Sequence variants of an antibody Fv against a Thiothrix PepSY-like domain protein

The starting design is an antibody Fv modelled against the beta-lactamase-inhibitor-like PepSY-like domain-containing protein of Thiothrix. Its CDR-H3 rests on a largely hydrophobic surface, flanked by CDR-L1 and CDR-L2, while CDR-H1 and CDR-H2 meet target loops.

Target: MKQVLLATILLGALPTALAFDTACDPLIKASEAKLAQESWHSVTETKDEKIQAIKLKGEYFVEFDGKWQKAPMDMDQAEKAAIELIKSDTIKITDCKEENPETVDGVEMMVFSYSSEMLGSGIPKTTSKLYIGKEDGLPYKTLLDQEGSMNTIKYKDISPPKI

Starting design: VH: QVQLVQSGAEVKKPGASVKVSCKASGYTSKRNLIHWVRQAPGQGLEWIGYINPYYGITYYNQKFKNRVTMTRDTSTSTAYMELSRLRSEDTAVYYCARERNLGIFFITAFDIWGQGTTLTVSS VL: DIQMTQSPSSLSASVGDRVTITCKASQSSSKYGPLLVNWYQQKPGKAPKLLIYANDILLSGVPSRFSGSGSGTDFTLTISPVQAEDFATYYCQQGLGDTWTFGAGTKLELK

The two are predicted to dock like this:
Amino acid sequence: MKQVLLATILLGALPTALAFDTACDPLIKASEAKLAQESWHSVTETKDEKIQAIKLKGEYFVEFDGKWQKAPMDMDQAEKAAIELIKSDTIKITDCKEENPETVDGVEMMVFSYSSEMLGSGIPKTTSKLYIGKEDGLPYKTLLDQEGSMNTIKYKDISPPKI
Amino acid sequence: QVQLVQSGAEVKKPGASVKVSCKASGYTSKRNLIHWVRQAPGQGLEWIGYINPYYGITYYNQKFKNRVTMTRDTSTSTAYMELSRLRSEDTAVYYCARERNLGIFFITAFDIWGQGTTLTVSS
Amino acid sequence: DIQMTQSPSSLSASVGDRVTITCKASQSSSKYGPLLVNWYQQKPGKAPKLLIYANDILLSGVPSRFSGSGSGTDFTLTISPVQAEDFATYYCQQGLGDTWTFGAGTKLELK
């Protein structure tokens, strides 16, 4: 779950053209839209931990245990690498389905469900829901599993972290 | 505070099997993996494999896959590693270690280690 | 499999010195993306202790005299200044998904 969940939450898990079901294309398009953004603030929350990340002015920052620090890598390159894993069917994306749309914080969302699985991760197949802004195609929210884990992403009013 | 407590030292003859336990005390998450790593006398660290103790899913280093079995008991928060057809070169300290996802980058590290279990294989 | 070649195998230092330990990977990436390297300290008779993960991120409570760097195939642990409690063996590790590899270790000894 950590590696597959991390790819889904933090990188916007993304598909390949060779093995990938075209019903899953909305995941790719959402991640590509996010990769084009100059700034964002991502918050991932599970029962066990909260992880934050910020992209701002070409720099990346992560927060663990209340402490912000510069990210150890280019997080957009990490997201692109996750796309390669999906394209190679190393991260399997299946059961892709558009759900009924929802309004979240006054924004209309396309809701897209999918299952993810990565052999060798030690984590079983997991079902997630991705919330994509209808007007801008951006990912705003992902219900990562059936146990309350969630990712949210903001694109406006991003403040530099206090290091 | 999570601790991993392992079973005591073992002395075995070649051809026998050994089963080492690793009990987690404190918090245990569905998302944690327990890895097994060994260290022969005067040597470095060698990865054996892992188990997800909640789901029971295992993955083994190819070197060991025909001789190792990892299991768990969810009621006692205990993981087990059994190594069969023992040889003298299996003499080592065997560690269990928790893999925790410490980041957002497909980054995993072994942040908590058991105290080690010494296995001696001699005729 | 990705091999991690660690050097030197041993080195001697005095308290106050700057020491550098290197780890070289046999390839610059895995099927899971670019390599990221963790560093562990092990004292005699004790289990390894995580110091640094993902090349350069210090674990909470690890002294700032430890630092990590590197990318591609070349990764470095630096200790500056060396303190009395730092004499130990250090291991690099890479691993993601189904492949986990340690370096052979570097023993840091008091001169």

Binder residues carry the prefix H: (heavy) or L: (light), target residues have none, and numbering is sequential along each chain. Initially, H:F105 lies against V62, P72, M73 and M75, and L:I57 against Q69 and P72. H:Y50 and H:N52 hydrogen-bond to the G122 backbone, and H:K30 and H:R31 pair with E147 and D145, respectively. All structures and mutation effects are computed rather than measured. Each design is built on the best so far, called the template.

Design 1. There is reason to expect that L:Y32T/L:G33L strengthens binding. In CDR-L1, position 32 gives up L85, T90 and M118 for helix residue A81, which the new leucine also covers where glycine only grazed it. The pose shifts, with H:F105 leaving V62 for A78 and H:K30 gaining a salt bridge to D145. Redistributing bulk along the loop may improve its fit to the helix. This design becomes the template.

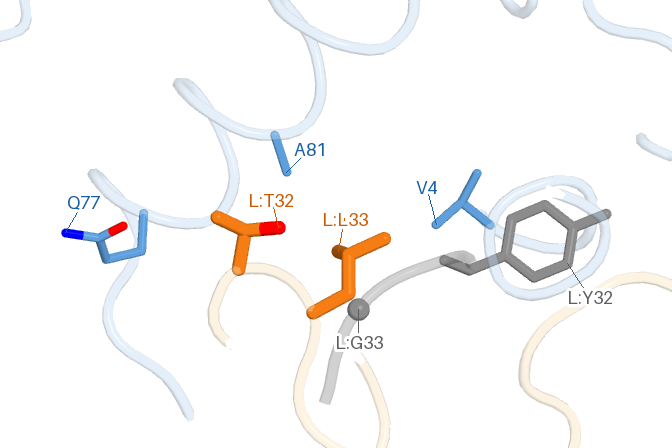
L:Y32T/L:G33L near V4, Q77 and A81, with the old binder laid onto the new pose, old side chains gray, new ones orange and target residues blue. These views use one predicted model apiece and draw its polar contacts as dashes; only those that persist from model to model count as bonds in the text.

Design 2. The computed verdict on H:N52Q/L:P34V is greatly reduced binding. In the template, H:N52 of CDR-H2 bonds to the G122 backbone and L:P34 of CDR-L1 brushes M73. A longer amide could misplace that bond, and losing proline could loosen its loop, but the variant has no reliable pose to test either idea. The template stands.

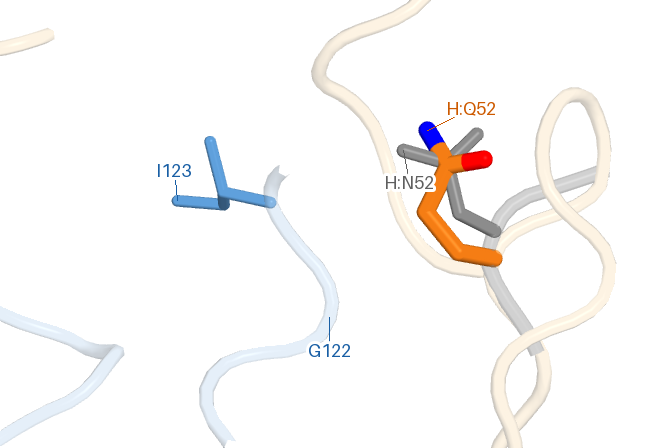
H:N52Q beside G122 and I123.

Design 3. On evaluation, H:Y27N/H:Y50R is predicted to be detrimental. Asparagine in CDR-H1 keeps little of the tyrosine's contact with D48. Arginine in CDR-H2 preserves the hydrogen bond to the G120 backbone but not the packing against G122, whose exposed backbone may suit a flat ring. The H:K30 salt bridge to D145 also disappears. Neither mutation is kept.

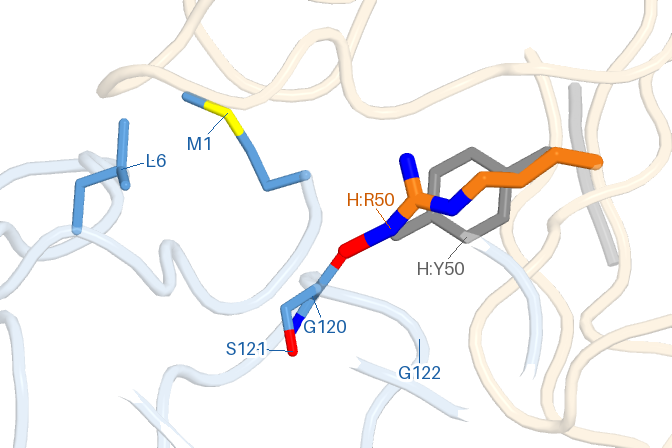
H:Y50R with M1, L6 and G120 to G122.

Design 4. The H:K30T/L:L96S variant is predicted to engage the target far less strongly than the template does. It removes the CDR-H1 lysine that pairs with D145 and E147, and a CDR-L3 leucine that only skims K2. No dependable pose emerges, so the contacts cannot establish the cause. The design is set aside.

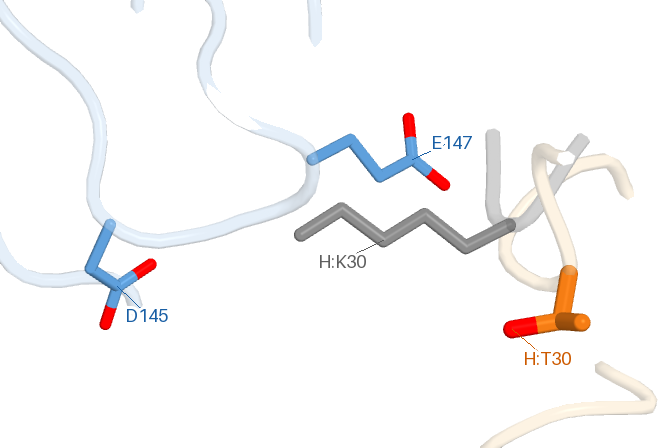
H:K30T near D145 and E147.

Design 5. The H:Y54F/H:I57L variant is expected to bind about as well as the template. In CDR-H2, leucine covers G122, I123 and P124 as isoleucine did, and position 54 loses only a marginal contact with E147. These conservative changes appear tolerated, even though H:K30 releases D145. The template is unchanged.

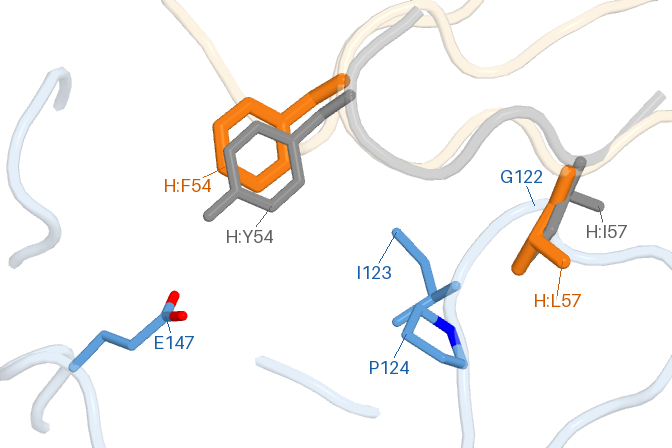
H:Y54F/H:I57L with G122, I123, P124 and E147.

Design 6. For H:I107F/L:I57L, the prediction comes down to better binding. The CDR-H3 phenylalanine keeps P72 and adds M73, while the CDR-L2 leucine extends from P72 to strand residues V62 and Q69. The L:L58 backbone gains a hydrogen bond to Q69, and H:L33 meets G122. The larger ring and altered branching plausibly fill this hydrophobic surface more fully, though their contributions cannot be separated. Both are carried forward.

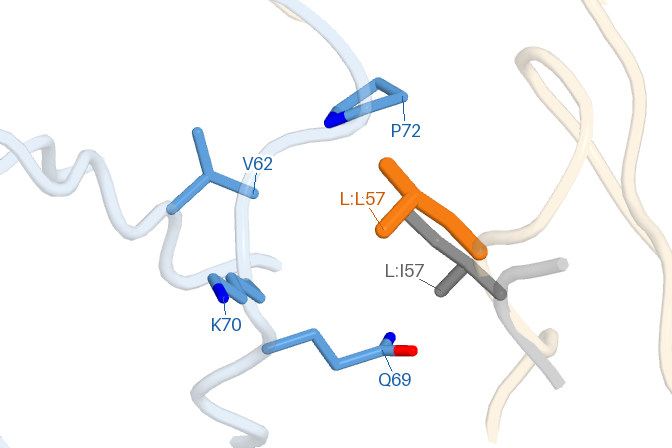
L:I57L among V62, Q69, K70 and P72.

Design 7. There is reason to expect that H:S29Y/L:L58Q makes binding neither stronger nor weaker. Position 29 of CDR-H1 has no stable contact with either side chain. The CDR-L2 glutamine retains the backbone bond to Q69 and adds a hydrogen bond to K67. New hydrogen bonds here and elsewhere may be offset by packing lost at H:Y27, H:K30 and H:R31. The template is retained.

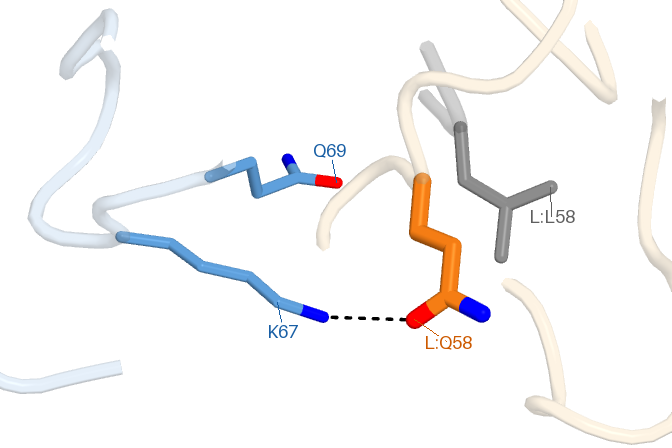
L:L58Q beside K67 and Q69.

Design 8. The modelled verdict on H:R100Y/L:L57I is sharply reduced binding. CDR-H3 trades salt bridges with E49 and D65 for tyrosine packing against F64. Isoleucine at L:57 holds P72 but loses V62 and Q69, and the L:L58 backbone bond goes too. Lost charge pairing and poorer strand coverage may both contribute. Neither mutation is adopted.

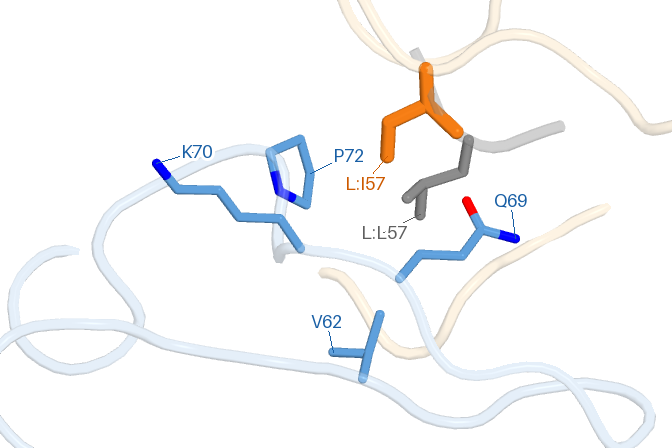
L:L57I with V62, Q69, K70 and P72.

Design 9. Assessed by computation, H:L33H/L:L57N is strongly detrimental. Histidine in CDR-H1 leaves G122 and scarcely reaches Q3. Asparagine keeps Q69 but loses V62 and P72, suggesting that a small polar group is ill suited to that nonpolar patch. The pose shifts, and CDR-H1 exchanges packing for hydrogen bonds to D48. The template stands.

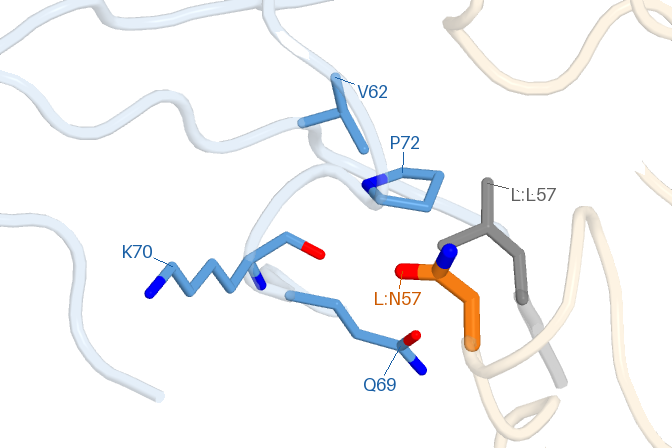
L:L57N with V62, Q69, K70 and P72.

Design 10. The H:R100Y/L:G97S variant is predicted to engage the target less strongly than the template does. Tyrosine again replaces the E49 and D65 salt bridges with F64 contact, and CDR-L3 loses its faint contact with M1 and K2. A new salt bridge from H:E99 to K2 apparently does not compensate. The milder decline suggests that L:L57I adds to the penalty in design 8, although L:G97S confounds the comparison. Both mutations are dropped.

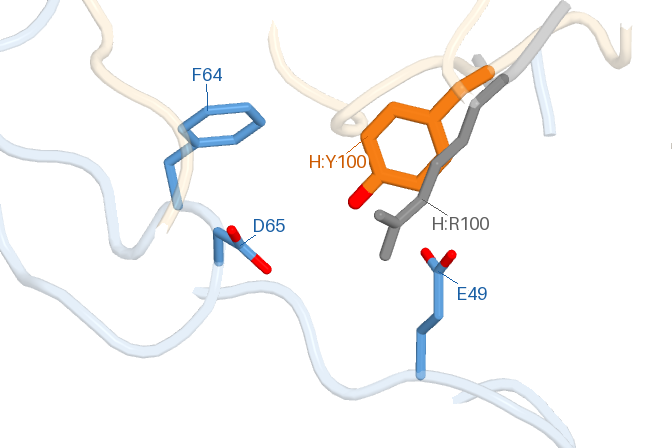
H:R100Y near E49, F64 and D65.

Design 11. The L:D56S/L:L96S variant is expected to bind more avidly than the template. Serine 56 in CDR-L2, like the aspartate, only grazes Q69 and P72, and serine 96 comes just within reach of K2. In CDR-H3, H:F106 gains K2 and H:F107 gains M75. The serines' own contacts do not explain the gain, which may be indirect. This design becomes the template.

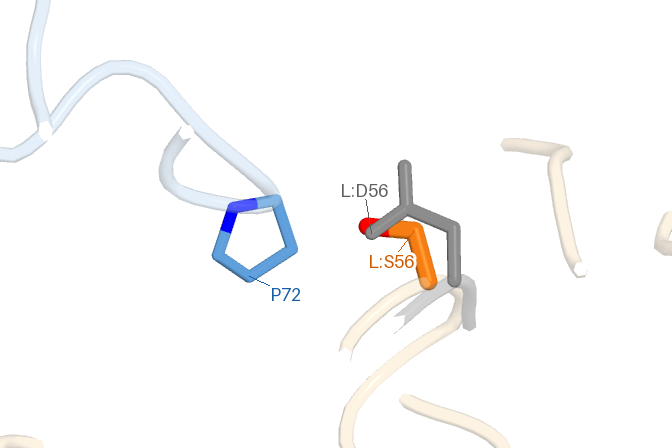
L:D56S beside P72.

Design 12. For H:Y27S/H:L102P, the upshot is about the same predicted binding. Serine gives up packing against K47 and D48, and the CDR-H3 proline meets I123 instead of I51 and F64. In the shifted pose, a salt bridge from H:R31 to D145 and contact between H:F106 and M75 may balance the losses. The template is unchanged.

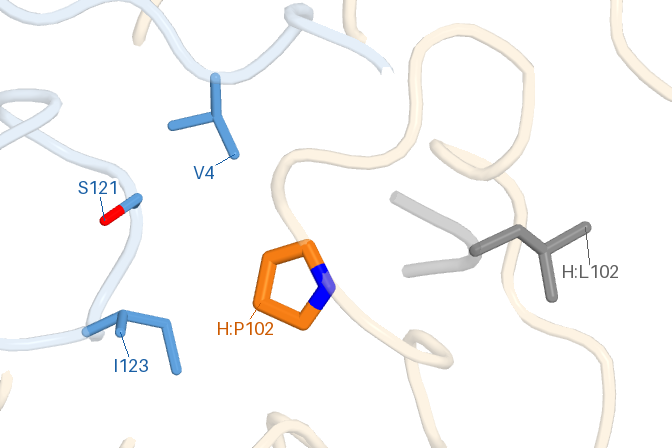
H:L102P near V4, S121 and I123, with the old binder laid onto the new pose.

Design 13. There is reason to expect that H:G103I/L:L57N makes binding much weaker. Replacing the CDR-H3 glycine removes a main-chain hydrogen bond with A7, perhaps because a β-branched residue restricts the loop. Asparagine at L:57 again retains only Q69, abandoning V62, F64 and P72. Either loss could matter, and neither mutation is kept.

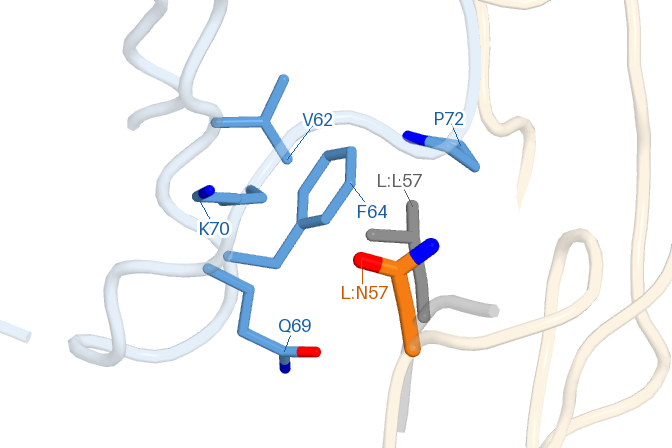
L:L57N among V62, F64, Q69, K70 and P72.

Design 14. The computed verdict on H:I104F/L:S60G is essentially unchanged binding. The CDR-H3 phenylalanine keeps I51 and M75 and exchanges F64 for A53 as the pose shifts, suggesting room for a larger hydrophobic group. Position 60 of CDR-L2 remains marginal to D65. The template is retained.

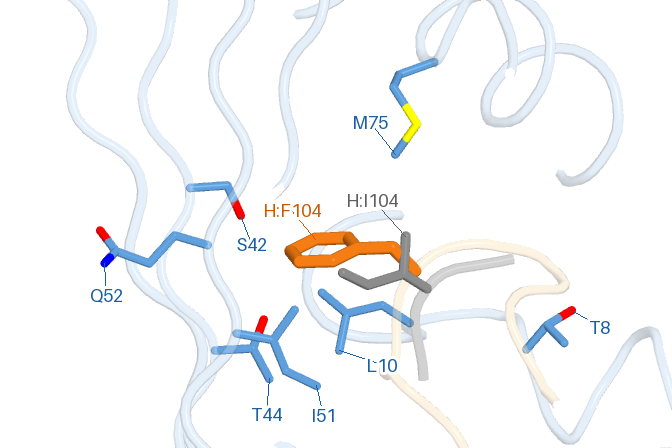
H:I104F with neighbours including L10, I51 and M75.

Design 15. On evaluation, H:L33E/L:L57F is predicted to be highly detrimental. Glutamate loses the leucine's contact with G122 and only brushes K2. Phenylalanine keeps V62, F64 and Q69 but not P72. The pose shifts, separating H:K30 from E147. Charge at a packing position, excess bulk at L:57, or both may be responsible. The design is set aside.

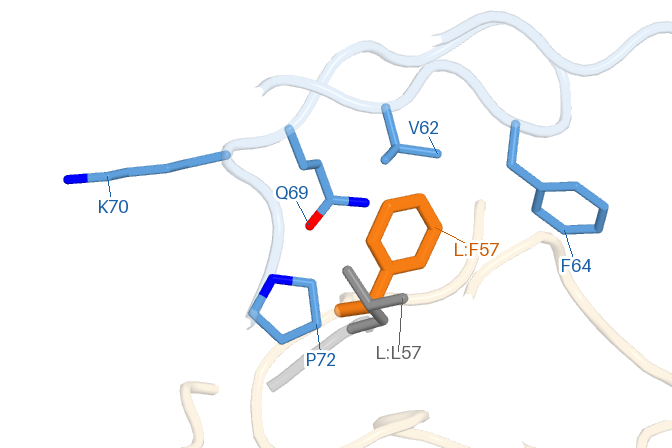
L:L57F among V62, F64, Q69, K70 and P72.

Design 16. The H:Y27K/H:F105W variant is predicted to engage the target about as strongly as the template does. Lysine loses K47 but forms a salt bridge with D48, and the CDR-H3 tryptophan keeps A82 but not A78. The new charge pair may offset losses elsewhere, namely the H:R100 bridge to D65 and light-chain packing against F64. Neither mutation is adopted.

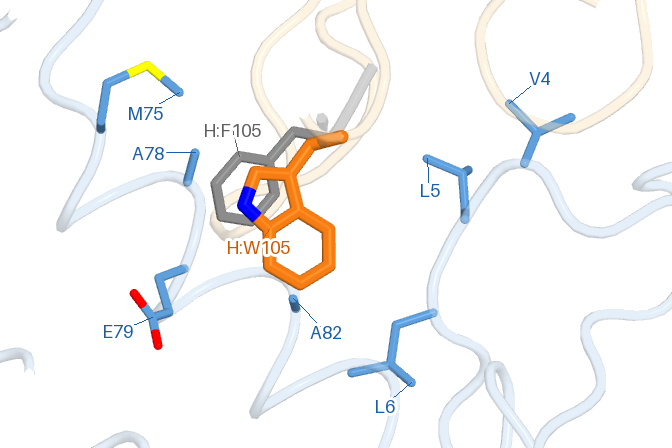
H:F105W with neighbours including M75, A78, E79 and A82.

Design 17. The H:K30V/L:G95A variant is expected to bind about as well as the template. Valine forfeits the E147 salt bridge, while H:R31 gains bonds to D145 and S149. In CDR-L3, a glancing contact with K2 becomes a backbone hydrogen bond. The lysine thus appears replaceable here, so its lost charge is not a sufficient explanation for design 4. The template stands.

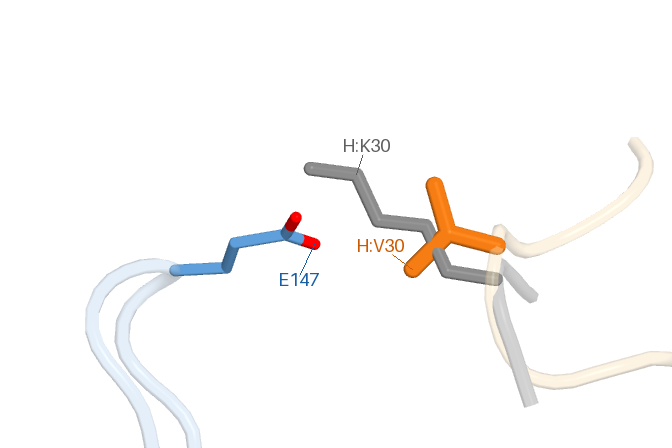
H:K30V beside E147.

The best overall is design 11, predicted to bind far better than the start. It carries H:I107F and L:Y32T/L:G33L/L:D56S/L:I57L/L:L96S.

Final design: VH: QVQLVQSGAEVKKPGASVKVSCKASGYTSKRNLIHWVRQAPGQGLEWIGYINPYYGITYYNQKFKNRVTMTRDTSTSTAYMELSRLRSEDTAVYYCARERNLGIFFFTAFDIWGQGTTLTVSS VL: DIQMTQSPSSLSASVGDRVTITCKASQSSSKTLPLLVNWYQQKPGKAPKLLIYANSLLLSGVPSRFSGSGSGTDFTLTISPVQAEDFATYYCQQGSGDTWTFGAGTKLELK

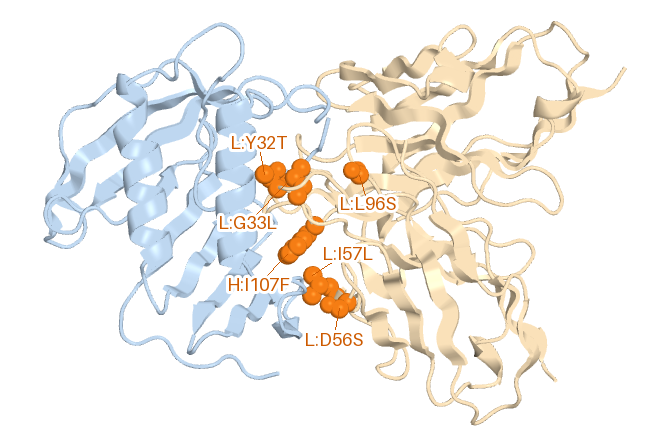
The final complex, with the target pale blue, the binder pale orange and side chains that differ from the start as orange spheres.

The predictions favor a hydrophobic CDR-H3 spanning the target's strands and helix: H:I104 against I51, F64 and M75, aromatic residues at H:105 and H:106 along A78, A82 and L85, and H:F107 over F64, P72, M73 and M75. Alongside it, they favor L:T32 and L:L33 on the helix, and leucine at L:57 against V62, F64, Q69 and P72. Around this core, the preferred designs keep arginine at H:100 for E49 and D65, glycine at H:103 beside A7, and H:L33, H:Y50 and H:N52 on the G120 to G122 loop, with small polar residues at the peripheral L:56 and L:96.

Because mutations come in pairs, single-position preferences remain inferences. With that caveat, the predictions disfavor polar, β-branched or aromatic replacements at L:57, polar or charged residues at H:33, loss of the H:100 charge, bulk at H:103, and disturbance of H:Y50 or H:N52. They allow more latitude at H:27, H:102 and H:104, and give little reward for extra peripheral hydrogen bonds gained at the expense of packing.